Substitutions in a nanobody against a Rhodococcus DUF3263 protein

The target is a DUF3263 domain-containing protein from Rhodococcus, possibly a single domain of it: MMYSDDDAMLEFAKQWYPYGGGDDSDIFVEFGLPASAYFRRLAKLVEGSRGRRLSPEQIQGIRTVVRFRLARRQTAA

The starting nanobody, numbered sequentially rather than by an antibody scheme, is: EVQLVESGGGLVQAGGSLRLSCAASGSIFGIFSSRWYRQAPGKQRELVASIGRNGFTLYVDSVKGRFTISRDNAENTLYLQMNSLKPEDTAVYYCWDMYLRMRNGDYWGQGTQVTVSS

Every structure and binding outcome here is computed, not measured.

What does lysine in place of the binder's Arg53, in CDR2, do to the starting design, our first baseline?

Prediction: The variant is inferior by the score. Arginine forms a salt bridge with target Asp5, hydrogen-bonds to the Tyr3 backbone and rests against Ala8, whereas the lysine variant cannot be placed reliably. Charge alone is apparently not enough.

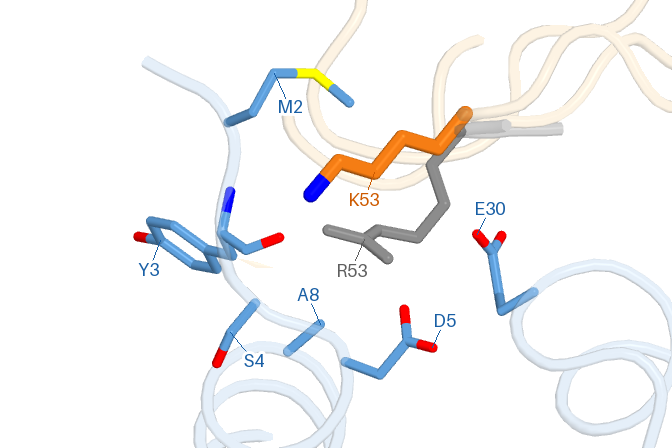
Lys53 (orange) and Arg53 (gray), overlaid on the earlier pose near target Tyr3, Asp5 and Ala8 (blue). Here and below, any dashes link polar atoms that lie close in one sampled model; some don't hold up in repeat predictions, and the text doesn't count them.

What about asparagine in place of Ile31 together with glutamine in place of Ser33, both in CDR1?

Prediction: The modelled interface improves, and this becomes the baseline. Isoleucine only leans on target Tyr3, while asparagine hydrogen-bonds to the Met1 and Tyr3 backbones and contacts Met2. Gln33 keeps serine's hydrogen bonds to target Glu30 and adds packing, though binder Arg35 loses its salt bridge there. This variant alone cannot divide the credit.

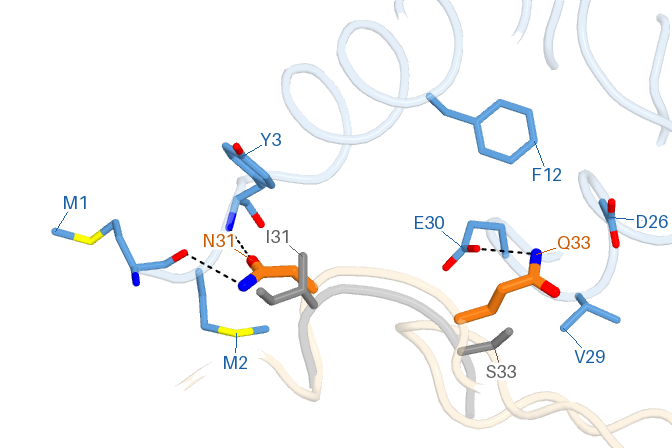
Asn31 and Gln33 with target Met1, Met2, Tyr3 and Glu30.

How does tyrosine in place of Phe32, in CDR1, fare?

Prediction: Computed binding goes down sharply. Phenylalanine sits against target Tyr3, Ala8, Glu11 and Glu30, and with tyrosine no dependable binding mode emerges. The added hydroxyl may not fit this baseline's arrangement.

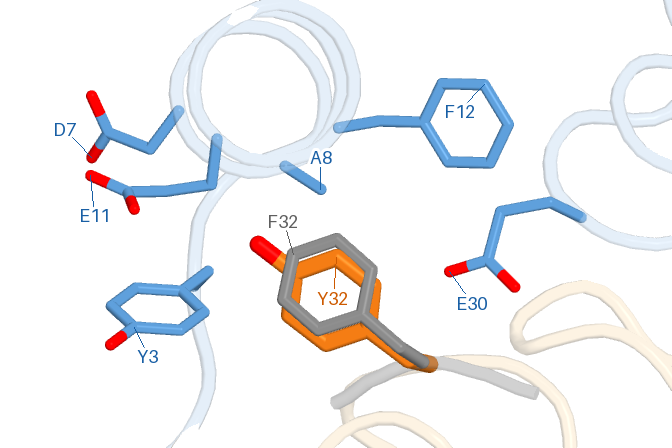
Tyrosine replacing Phe32 near target Tyr3, Ala8, Glu11 and Glu30.

What happens with serine back in place of Gln33?

Prediction: The variant is superior by the score and becomes the baseline. Serine retains the hydrogen bonds to target Glu30, binder Arg35 regains its salt bridge to that residue, and binder Leu58 meets target Phe28 again. The smaller side chain probably leaves Arg35 room. Asn31, now the only change from the start, evidently helps by itself.

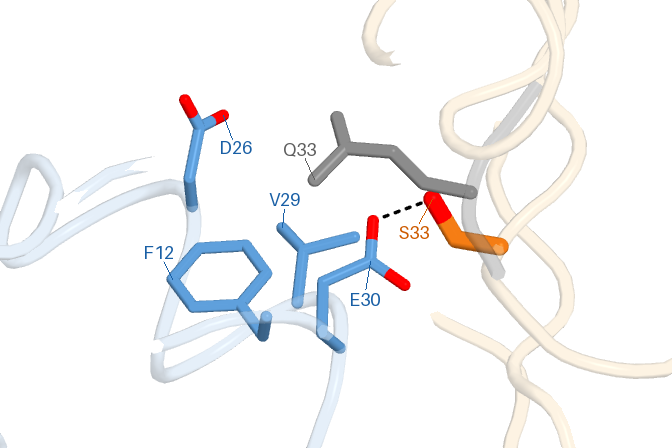
Serine replacing Gln33 beside target Asp26, Val29 and Glu30.

What follows from isoleucine in place of Met102, in CDR3?

Prediction: The modelled interface deteriorates. Methionine lies across target Phe12, Gln15 and Trp16 and makes a backbone hydrogen bond to Gln15. Isoleucine keeps only the packing against Gln15, probably because it is too short to reach the rings.

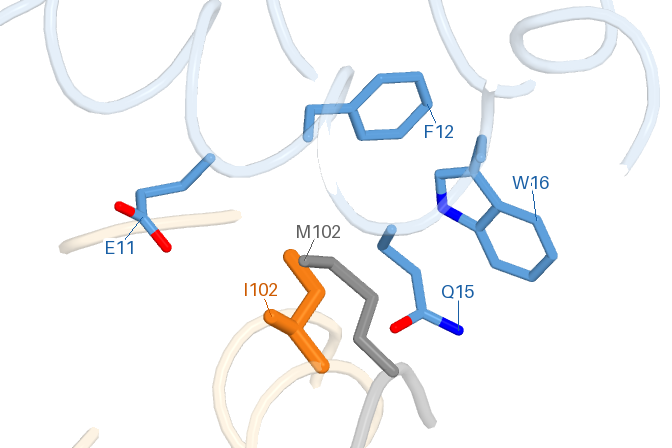
Isoleucine replacing Met102 near target Phe12, Gln15 and Trp16.

And alanine in place of Ser50, in CDR2?

Prediction: The substitution is advantageous and joins the baseline. Both residues merely graze target Val29, so the contacts do not explain the gain.

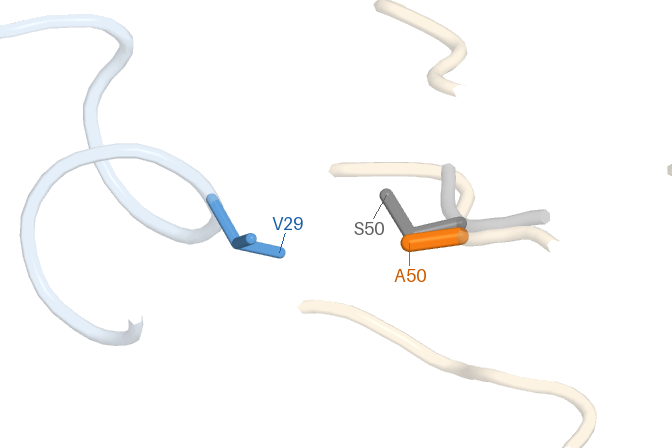
Alanine replacing Ser50 beside target Val29.

How does the binder respond to proline in place of Arg53?

Prediction: Computed binding goes down steeply. Proline only brushes target Met2 and Glu30, giving up the Asp5 salt bridge, the hydrogen bonds to the Tyr3 and Ser4 backbones and the Ala8 contact. It has neither arginine's charge nor its reach.

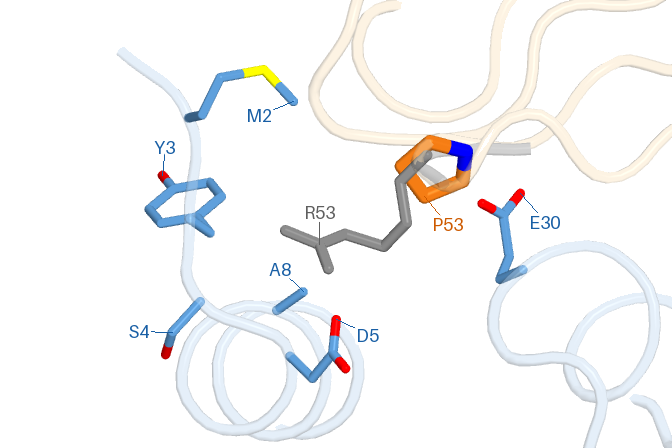
Proline replacing Arg53 near target Tyr3, Ser4, Asp5 and Ala8.

What does tyrosine in place of Phe32 do on the present baseline?

Prediction: The modelled interface improves, and Tyr32 is carried forward. The ring still nestles among target Tyr3, Ala8, Phe12 and Glu30, and the residue adds hydrogen bonds to the Ala8 and Phe12 backbones, although binder Asn31 loses its bond to Met1. The earlier attempt had Gln33 and Ser50, so tyrosine's value seems to depend on one or both of those positions.

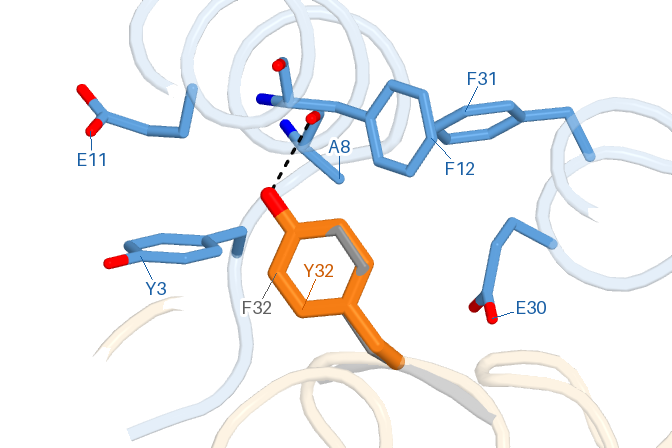
Tyrosine replacing Phe32 among target Tyr3, Ala8, Phe12 and Glu30.

What is the effect of tryptophan in place of Ser33?

Prediction: The variant is far inferior by the score. Serine hydrogen-bonds to target Glu30, while the tryptophan variant finds no convincing placement. The large ring probably crowds this site.

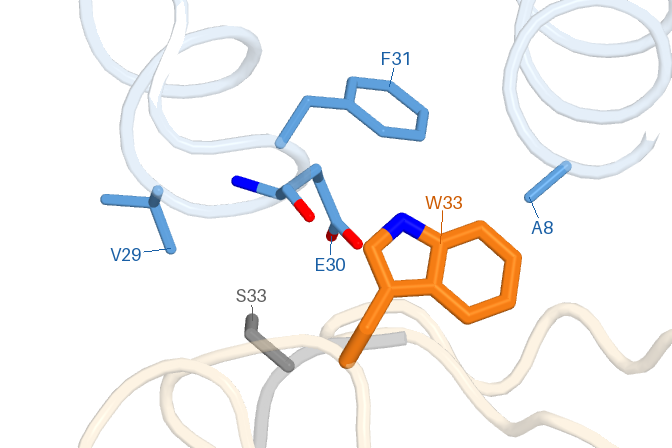
Tryptophan replacing Ser33 near target Val29 and Glu30.

How about asparagine in place of Asp106, in CDR3?

Prediction: The substitution is tolerated, with about the same score, and is not kept. Neither residue contacts the target steadily, which may be why the charge matters little.

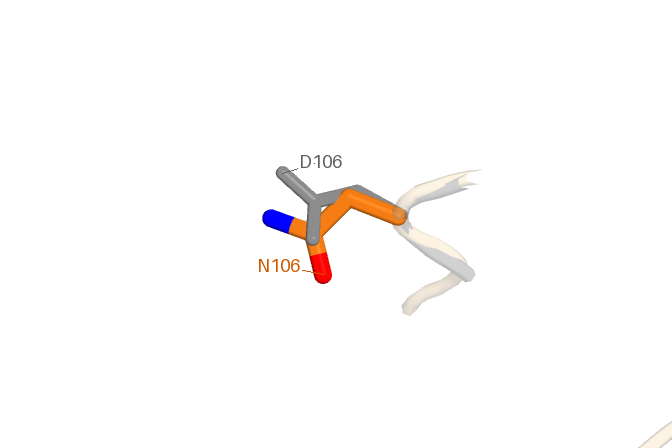
Asparagine replacing Asp106, with no target residue near enough to draw.

What comes of alanine in place of Ser33 plus leucine in place of Tyr99, in CDR3?

Prediction: The pair is severely damaging, leaving the complex uncertain. Alanine lacks the hydroxyl that serine offers target Glu30, while Tyr99 has only a glancing contact with target Tyr3. The hydroxyl is a plausible cause, but either substitution could be responsible.

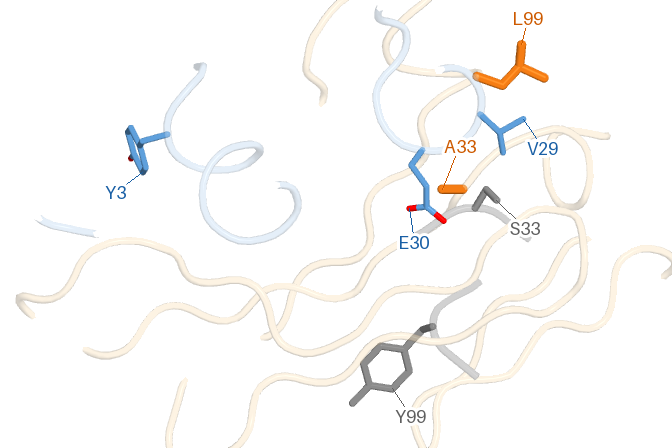
Ala33 and Leu99 with target Tyr3, Val29 and Glu30.

Where does threonine in place of Met102 lead?

Prediction: Computed binding goes down greatly, and the binder's position becomes unreliable. Short, branched and polar, threonine presumably cannot cover target Phe12 and Trp16 as methionine does.

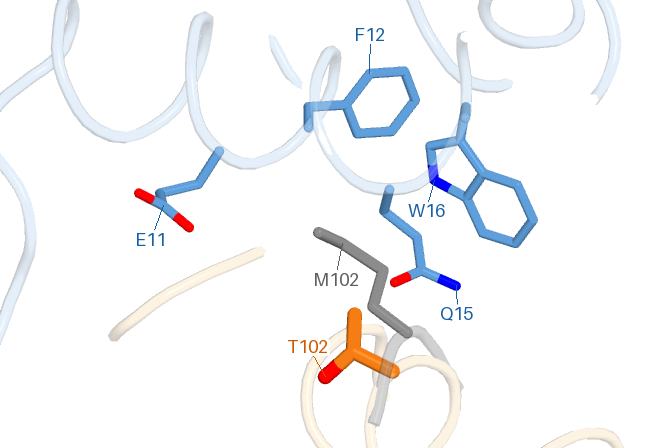
Threonine replacing Met102, overlaid on the earlier pose near target Phe12, Gln15 and Trp16.

What if glycine stands in place of both Ser33 and Arg53?

Prediction: The modelled interface deteriorates badly, with no trustworthy arrangement. The side chains that engage target Glu30 and Asp5 both vanish, and the loops may loosen. Their separate effects cannot be told apart.

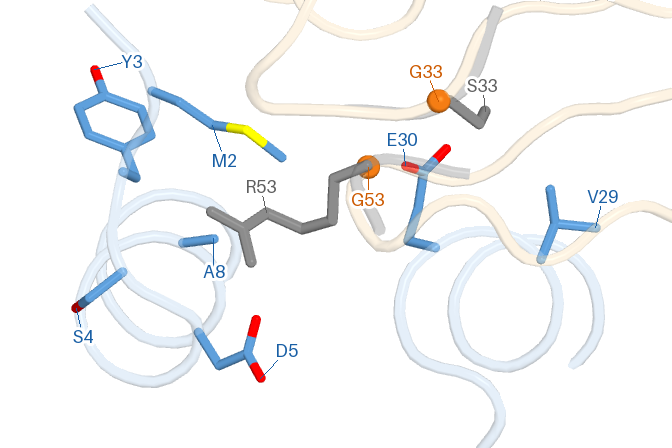
Gly33 and Gly53, overlaid on the earlier pose near target Tyr3, Asp5 and Glu30.

How does asparagine in place of Ser33 compare with the baseline?

Prediction: It is far inferior by the score and yields no settled complex. An amide can donate hydrogen bonds, but this one may not match serine's geometry at target Glu30. Since glutamine does bond there on an earlier baseline, size alone is unlikely to be the reason.

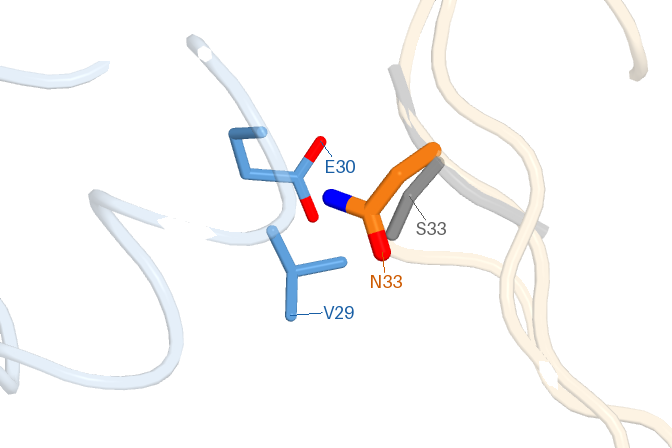
Asparagine replacing Ser33, overlaid on the earlier pose beside target Val29 and Glu30.

What results from threonine in place of Gly30, in CDR1?

Prediction: Computed binding goes down. Threonine presses on target Met2, which glycine scarcely reaches, and binder Asn31 recovers its bond to Met1, but Tyr32 loses its hydrogen bond to the target's Phe12 backbone. A side chain here may shift the loop.

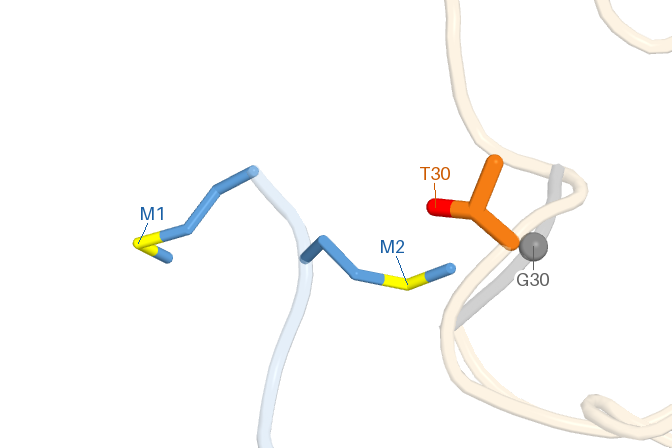
Threonine replacing Gly30 beside target Met1 and Met2.

And serine in place of Tyr32?

Prediction: The substitution is highly damaging, and no credible complex remains. Serine has a hydroxyl but no ring, so it probably neither fills the space among target Tyr3, Ala8, Phe12 and Glu30 nor reaches the backbone that tyrosine bonds to.

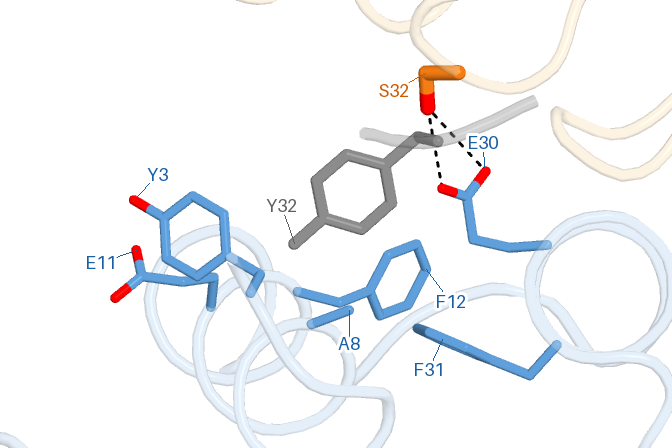
Serine replacing Tyr32 near target Tyr3, Ala8, Phe12 and Glu30.

What does tryptophan in place of Asn54, in CDR2, bring?

Prediction: The variant is inferior by the score. Tryptophan lies against target Asp5, which asparagine hardly meets. Binder Asn31 regains its Met1 bond, while Arg53 loses contact with target Met2. A bulky ring may be a poor partner for the charged aspartate.

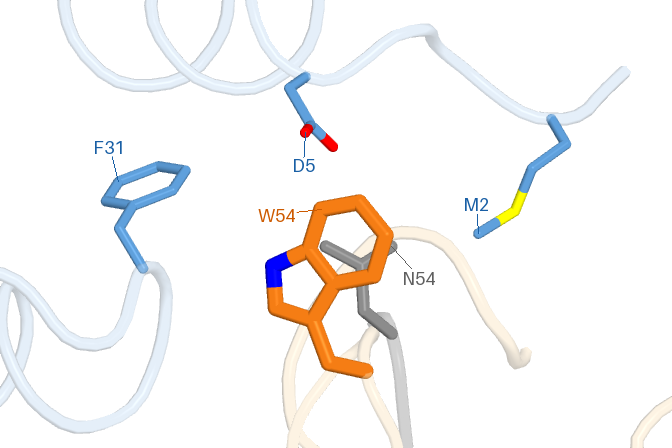
Tryptophan replacing Asn54 near target Met2 and Asp5.

How does phenylalanine in place of Met102 turn out?

Prediction: The modelled interface deteriorates greatly. The ring still contacts target Phe12, Gln15 and Trp16, but the backbone hydrogen bond to Gln15 goes, and binder Asn31 and Arg53 lose their contacts with target Tyr3 and Met2, respectively. The rigid ring may displace the binder where flexible methionine adapts.

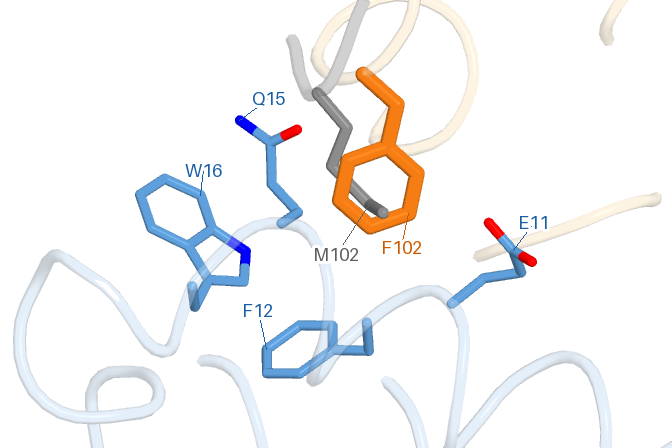
Phenylalanine replacing Met102 against target Phe12, Gln15 and Trp16.

The best design carries Asn31, Tyr32 and Ala50. It is far superior to the start by the score, and its interface is predicted with confidence: EVQLVESGGGLVQAGGSLRLSCAASGSIFGNYSSRWYRQAPGKQRELVAAIGRNGFTLYVDSVKGRFTISRDNAENTLYLQMNSLKPEDTAVYYCWDMYLRMRNGDYWGQGTQVTVSS

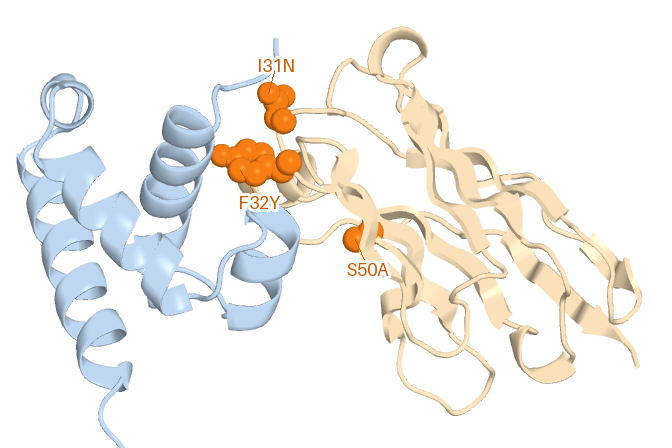
The final complex, with the target pale blue, the binder pale orange and side chains that differ from the start as orange spheres.

What does this target want from a binder?

The predictions favor hydrogen-bond partners for the backbone around target Tyr3, supplied by binder Asn31 and Arg53, with the arginine also pairing with Asp5. Binder position 32 needs an aromatic ring among target Tyr3, Ala8, Phe12 and Glu30, preferably tyrosine when Ser33 and Ala50 are present. Target Glu30 is best served by a small hydroxyl at binder position 33, and the Phe12, Gln15 and Trp16 patch by a long, flexible, hydrophobic methionine at 102. Alanine is favored over serine at 50, for unclear reasons.

Four other binder residues support the modelled interface but are never varied. Arg35 pairs with target Asp26 and Glu30, Leu58 covers Phe28 and Val29, Met98 contacts Phe12, Asp26 and Glu30, and Arg101 rests on Trp16.

The predictions argue against replacing the binder's Arg53, even with lysine, against enlarging Ser33, and against branched or aromatic residues at 102. Added bulk at binder positions 30 and 54 makes new contacts yet lowers computed binding.